# Nanobody mutations at the surface of a DUF2520 protein

The target was a DUF2520 domain-containing protein, and the sequence used may represent a single domain of it. The site combined loops bearing Ile57, Tyr58, Asp60, Lys80 and Ala82 with a helix bearing Lys133, Ala136 and Val137. All structures and outcomes described here were computed, and none was measured in the laboratory.

The binder was a 126-residue nanobody, numbered sequentially rather than by an antibody scheme. Each step mutated the best design so far and was compared with it.

## 1. S54N

In the binder's CDR2, Ser54 formed a hydrogen bond with the target's Asp60. Replacing it with asparagine gave a far poorer predicted binder, and the mutation was discarded. The variant could not be placed reliably on the target. Asparagine can also donate hydrogen bonds, but its longer side chain may not suit the spacing that served serine.

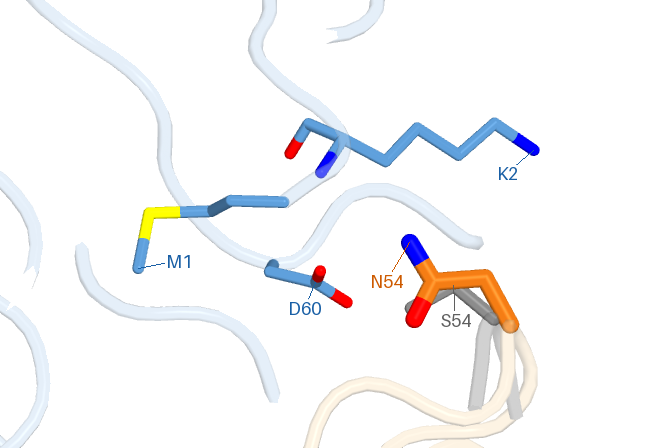
S54N beside target Met1, Lys2 and Asp60, with the old side chain in gray, the new one in orange and target residues in blue. Only one of the repeated predictions is pictured each time, with dashes for its possible hydrogen bonds; the text goes by what most predictions agree on, which may be fewer bonds.

## 2. F33I

Phe33 in CDR1 rested against the target's Lys133. With isoleucine there, the design was a much poorer predicted binder and was set aside. No dependable binding arrangement emerged. A flat aromatic ring can cover a lysine's hydrocarbon chain and attract its charge, which a branched aliphatic group probably could not reproduce.

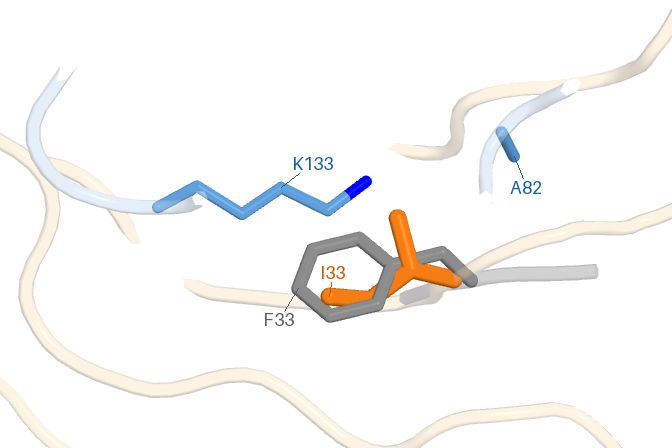
F33I with target Ala82 and Lys133.

## 3. S54G

This mutation removed the Ser54 side chain, the hydrogen-bond partner of target Asp60. The result was a far poorer predicted binder, with an uncertain position on the target, and serine was retained. Glycine lacks a hydroxyl and makes the backbone more flexible. Together with step 1, this suggested a need for a short hydrogen-bond donor.

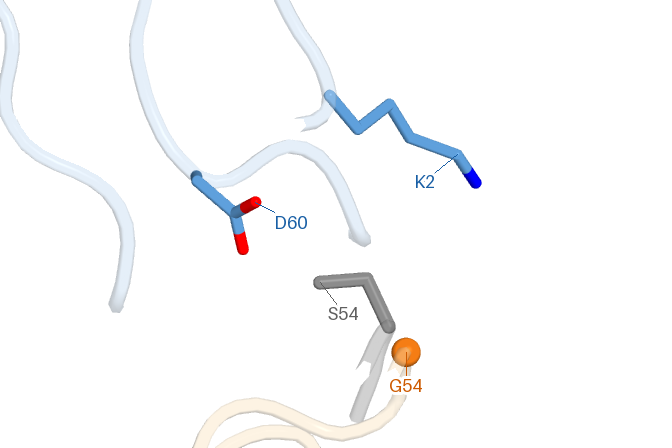
S54G near target Lys2 and Asp60.

## 4. E98L/S106T

Both mutations lay in CDR3. Glu98 formed a salt bridge with target Lys133, packed and hydrogen-bonded with His102, and sat near the like-charged Glu101, while Ser106 had no consistent target contact. The pair made a much poorer predicted binder and was dropped. Its placement was too uncertain to assign contacts. Losing the salt bridge was a plausible cause, although neither mutation was tested alone.

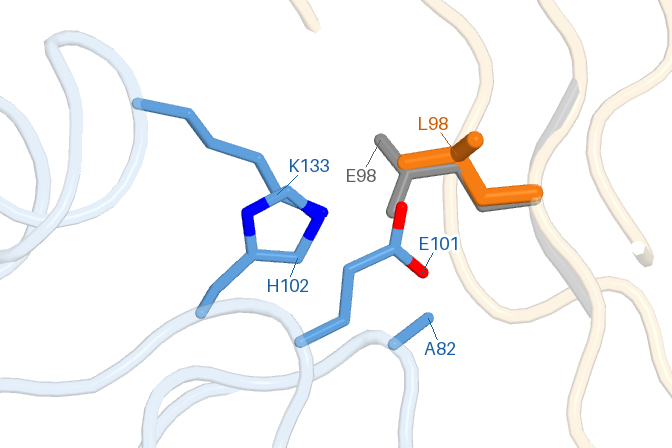
E98L with target Ala82, Glu101, His102 and Lys133.

## 5. R101S

Arg101 in CDR3 lay against target Lys80, and their backbones shared a hydrogen bond. The serine variant was a far poorer predicted binder, so arginine stayed. No convincing complex was obtained. Serine keeps the same backbone groups, so the long arginine side chain may have mattered for packing or for the shape of the loop.

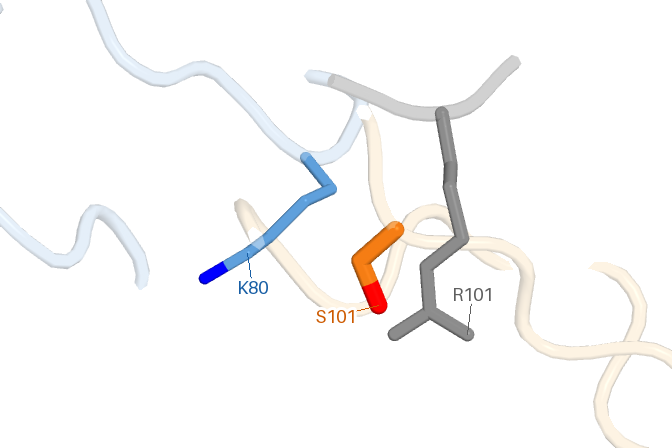
R101S next to target Lys80.

## 6. A110I

Ala110 in CDR3 made no persistent contact with the target. Isoleucine produced a better predicted binder, which became the best design so far.

Ile110 only grazed target Pro79, but contacts shifted elsewhere. Binder Ile32 gained packing on target Ile57, and binder Phe52 on target Gly83. The hydrogen bond to target Tyr58 passed from binder Asn30 to Tyr102, while binder Ala100 and Tyr102 both left Ile57. The bulkier side chain may therefore have acted indirectly, by adjusting how the loops sat.

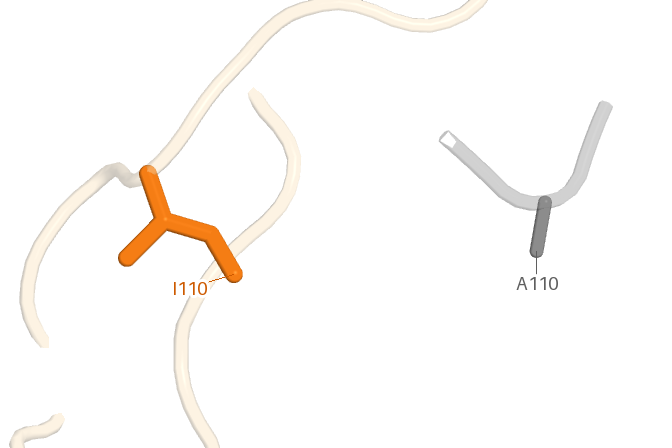
A110I, with no target residue close enough to be drawn.

## 7. A112V

Ala112 in CDR3 touched target Leu81 and made a backbone-to-backbone hydrogen bond with Lys80. A better predicted binder resulted from valine, and the mutation was carried forward alongside A110I. Val112 packed against both Lys80 and Leu81, though the backbone bond was no longer seen. Its two additional carbons probably covered more of this loop's nonpolar surface.

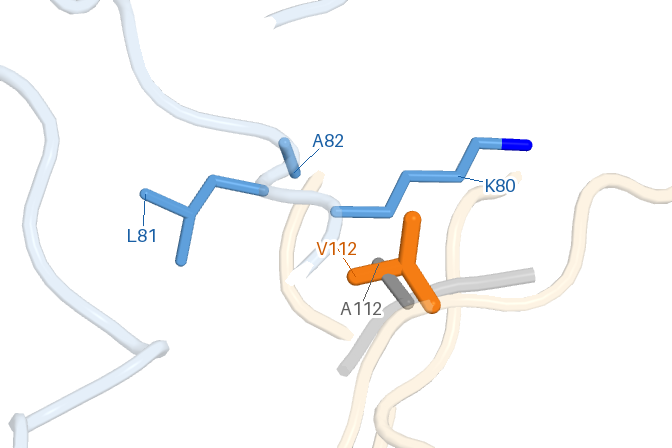
A112V with target Lys80, Leu81 and Ala82.

## 8. F33Y

Phe33, which lay against target Lys133, was given a hydroxyl group. The variant was a comparable predicted binder, and the best design so far remained unchanged. Tyr33 packed on Lys133 as phenylalanine had. The ring appeared to be the useful feature, with the hydroxyl tolerated but adding nothing evident.

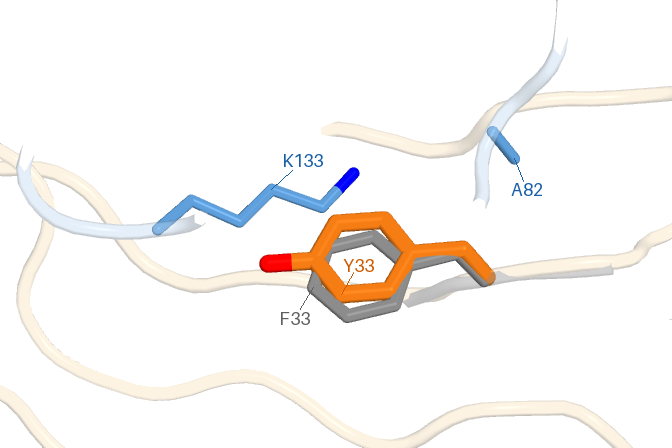
F33Y beside target Ala82 and Lys133.

## 9. L108R/D114T

In CDR3, Leu108 packed on target Ala53, while Asp114 formed a salt bridge with target Lys80 and lay near Glu101. The double mutant was a better predicted binder, and both mutations were kept.

Arg108 only brushed Ala53 and Glu54, and Thr114 made marginal contact with Lys80. Binder Glu98 was also no longer close to target Glu101. Relief of repulsion between acidic groups may have outweighed the lost salt bridge, and arginine may have suited the acidic Glu54 nearby. The two contributions could not be separated.

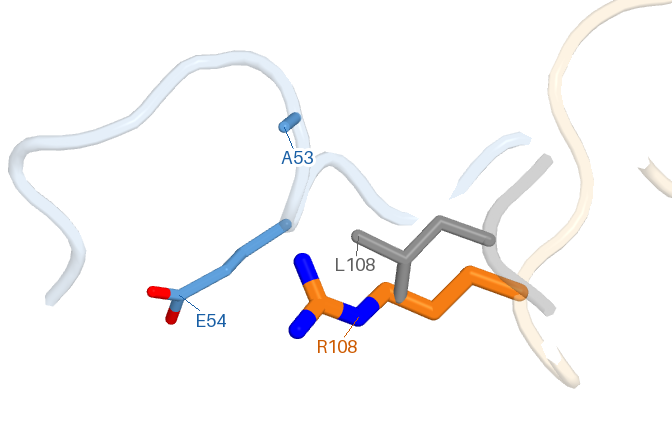
L108R near target Ala53 and Glu54.

## 10. F33E

Here an acidic side chain replaced the Phe33 ring that packed on target Lys133. This made the design a far poorer predicted binder, and it was not pursued.

Glu33 did form a salt bridge with Lys133. However, binder Glu98 again approached target Glu101, and binder Ile58 lost its contact with target Ala136. Across the three substitutions at position 33, only the aromatic one was tolerated, suggesting that charge pairing could not replace the ring's packing.

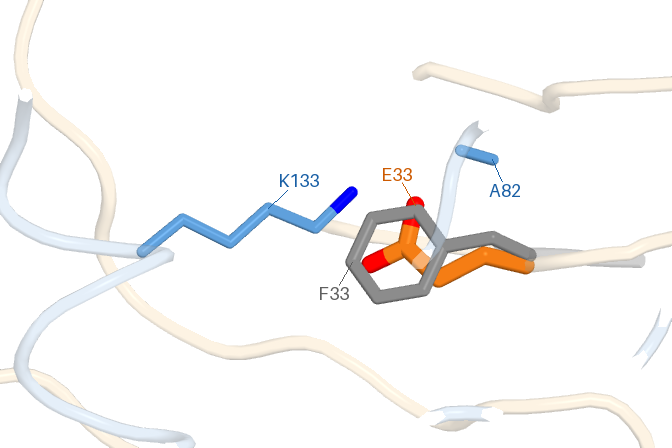
F33E with target Ala82 and Lys133.

## 11. F52H

Phe52 in CDR2 spanned target Asp60, Gly83 and Val137. Histidine yielded a much poorer predicted binder and was rejected. The variant had no well-defined position on the target. Although aromatic, histidine is smaller and more polar, and probably filled the space between Gly83 and Val137 less well.

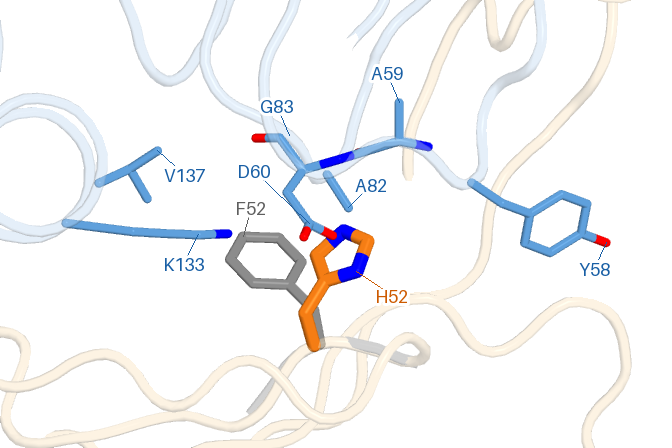
F52H among target Tyr58, Ala59, Asp60, Ala82, Gly83, Lys133 and Val137.

## 12. F52V

Valine was next substituted for Phe52, the residue packed against target Asp60, Gly83 and Val137. The variant was a far poorer predicted binder, leaving phenylalanine in place. Its complex could not be modelled with confidence. Since neither a smaller ring nor a small hydrophobic group sufficed, the position seemed to need both size and nonpolar character.

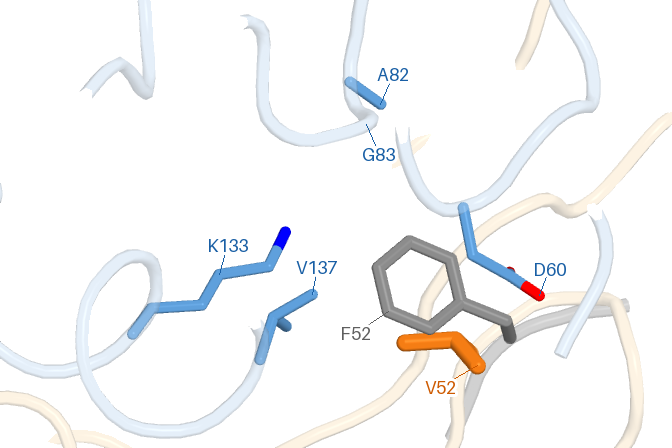
F52V with target Asp60, Ala82, Gly83, Lys133 and Val137.

## 13. E98W/V112Y

At this stage, binder Glu98 touched target Ala82 and paired with Lys133, while binder Val112 packed on target Lys80 and Leu81. Introducing both aromatic residues gave a much poorer predicted binder, and neither was kept. No reliable arrangement was found. As in step 4, the acidic partner of Lys133 was removed, but crowding by either large ring could also explain the result.

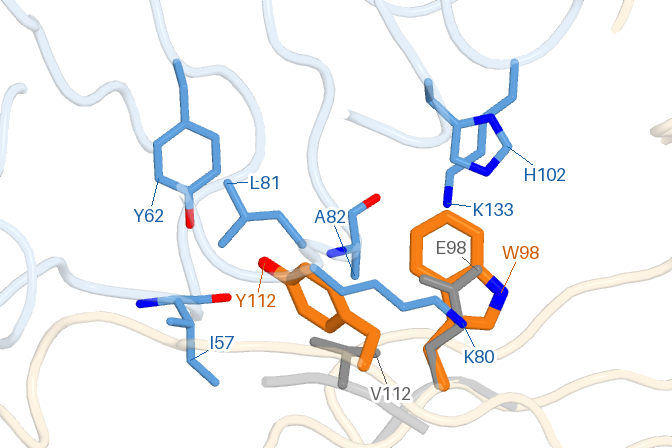
E98W/V112Y amid target Ile57, Tyr62, Lys80, Leu81, Ala82, His102 and Lys133.

## 14. Y102F

Tyr102 in CDR3 formed a hydrogen bond with target Tyr58. Without its hydroxyl, the design was neither a better nor a poorer predicted binder to any clear degree, and tyrosine was retained. Phe102 made only slight contact with Tyr58, so the hydrogen bond apparently contributed little.

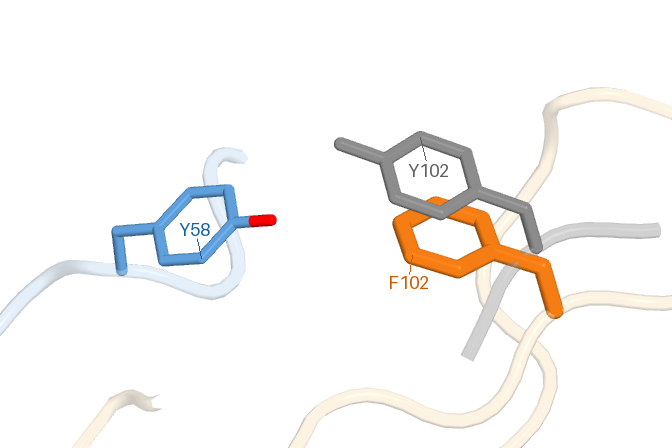
Y102F next to target Tyr58.

## The resulting design

The best design overall came from step 9 and carried L108R/A110I/A112V/D114T, all in CDR3. It was a far better predicted binder than the starting nanobody, with a confidently modelled interface.

Final nanobody: QVQLQESGGGLVQAGGSLRLSCAASGSIDNVIFKGWYRQAPGKEREFVAGIFRSGTKIYADSVKGRFTISRDNAKNTVYLQMNSLKPEDTAVYYCAVETARYGEDSGRPIGVDTYWGQGTQVTVSS

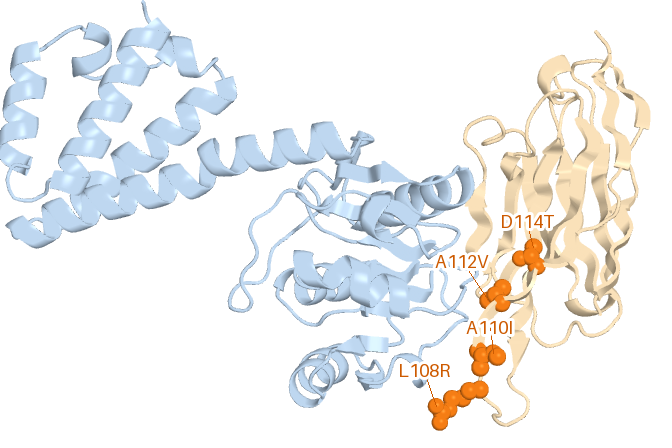
The whole final complex, with the target in pale blue, the binder in pale orange and side chains that differ from the start as orange spheres.

## What the predictions favored

The predictions favored three binder features at the core of the interface: an aromatic ring at position 33 against target Lys133, a large nonpolar ring at 52 over Gly83 and Val137, and a short hydroxyl side chain at 54 for Asp60. Keeping binder Arg101 was also favored, although it had no steady contact in the final complex. Glu98 was probably useful opposite target Lys133, but it was only ever changed in pairs. Binder Ile32, Phe47, Arg53, Thr56 and Ile58 supplied further contacts that were not tested.

Predicted gains came from CDR3: branched hydrophobic residues at 110 and 112, the latter against target Lys80 and Leu81, and the Arg108/Thr114 combination. The hydroxyl at 102 appeared dispensable.

The predictions argued against shrinking Phe52, altering Ser54, trading the ring at 33 for an aliphatic or acidic group, or placing large rings at 98 and 112 together. More tentatively, they favored keeping acidic binder residues away from target Glu101.

## Sequences

Target: MKIVFLGSGNVATHLAQSFKQAGQEVTQIWSKTEANARALAQTLGAVAITDLAELDIYADLYLIAVKDEAISDVAAALPKLAGVVAHTSGATSIDALQSPEHYGVFYPLQTFSKQKSIDLSDAPLCLEASDAKAMAVLQDAAKLISSASYPVDSEKRKLLHLSAVFACNFSNHLYQMGYSIMQQHGLDFEILKPLIMETARKVQNAVPFDVQTGPAVRGDEETMSKHLQLLEDRPDLQDIYKTLSESIKKTHL

Starting nanobody: QVQLQESGGGLVQAGGSLRLSCAASGSIDNVIFKGWYRQAPGKEREFVAGIFRSGTKIYADSVKGRFTISRDNAKNTVYLQMNSLKPEDTAVYYCAVETARYGEDSGLPAGADDYWGQGTQVTVSS

Here is the predicted structure of the unmutated complex.
Amino acid sequence: MKIVFLGSGNVATHLAQSFKQAGQEVTQIWSKTEANARALAQTLGAVAITDLAELDIYADLYLIAVKDEAISDVAAALPKLAGVVAHTSGATSIDALQSPEHYGVFYPLQTFSKQKSIDLSDAPLCLEASDAKAMAVLQDAAKLISSASYPVDSEKRKLLHLSAVFACNFSNHLYQMGYSIMQQHGLDFEILKPLIMETARKVQNAVPFDVQTGPAVRGDEETMSKHLQLLEDRPDLQDIYKTLSESIKKTHL
Amino acid sequence: QVQLQESGGGLVQAGGSLRLSCAASGSIDNVIFKGWYRQAPGKEREFVAGIFRSGTKIYADSVKGRFTISRDNAKNTVYLQMNSLKPEDTAVYYCAVETARYGEDSGLPAGADDYWGQGTQVTVSS
């Protein structure tokens, strides 16, 4: 499969490397920033471009991996293509790509950074397509890099992205709050790491409702009151503690 | 101008095989994709198989493992080998060629970008 990337950020970098490792041809990297495009292109043996008029029109798949607000502008600037044009956003509608004849969404449900190598082989790939040809290309592309792909329309994908914010982004912020309490009192965060891992492990084989623990689900008002007293100098953490405790109680009524 | 002509259709029993051919009568600039589509009575036209200029082959899930697309660039011809045919494969099969365009002239898709054959009937009896 012959692939072009429009974007040189974290998503573009990891997807391009995964396709290259799967023996696919990554021919061009487009970016507004020539240095970033050149750096990624050089590692892949691809051509760096900054002008969309120089786009290789003979590629099978064009992956738009730019910021969400730029997707529609990039798509509108593309020449007439027979290859499939897809964006990689969890939050952007497929309708941002109406100019190409064959288009879709190729959304990896994963957090990316350029500093860490990520194995995508088990990452869910959420797919949406304008037509059967586009879907066939995206499904074959997904199978090259992951064992898990799912057809998910734009409305369901937005809900999936929102759910992932709660499940992953907010959970990491809760770890930071626990870290800050421990640092304030001279405790080593390493003590919590096995518990964090076990909490994540439990929900791999059970519904989160069924494995909820803690004083809120038990109705242990005395323990919750003692915790709020320990947070007396941290009113921001008290507010979050109360909000989450009430949410847990309500969910388990 | 350029015409696409399918051949190789006909009547076959379930489990049988057919080979479809599509030949172009002339030259088409910037060909990027050649494909087969089918339309059963009362249904919409659906994608069957295709081949990109790169040689990448794609198939609809309903035909994977049974159908094989190939091409002969010297003869300007694309083929569809259909094995293990089922009654559900009964349809008119269309050849299609897709092109790509550069520059300002590509900003206005004026309906000259796709080429379609007239179709060939494939009938699979049970």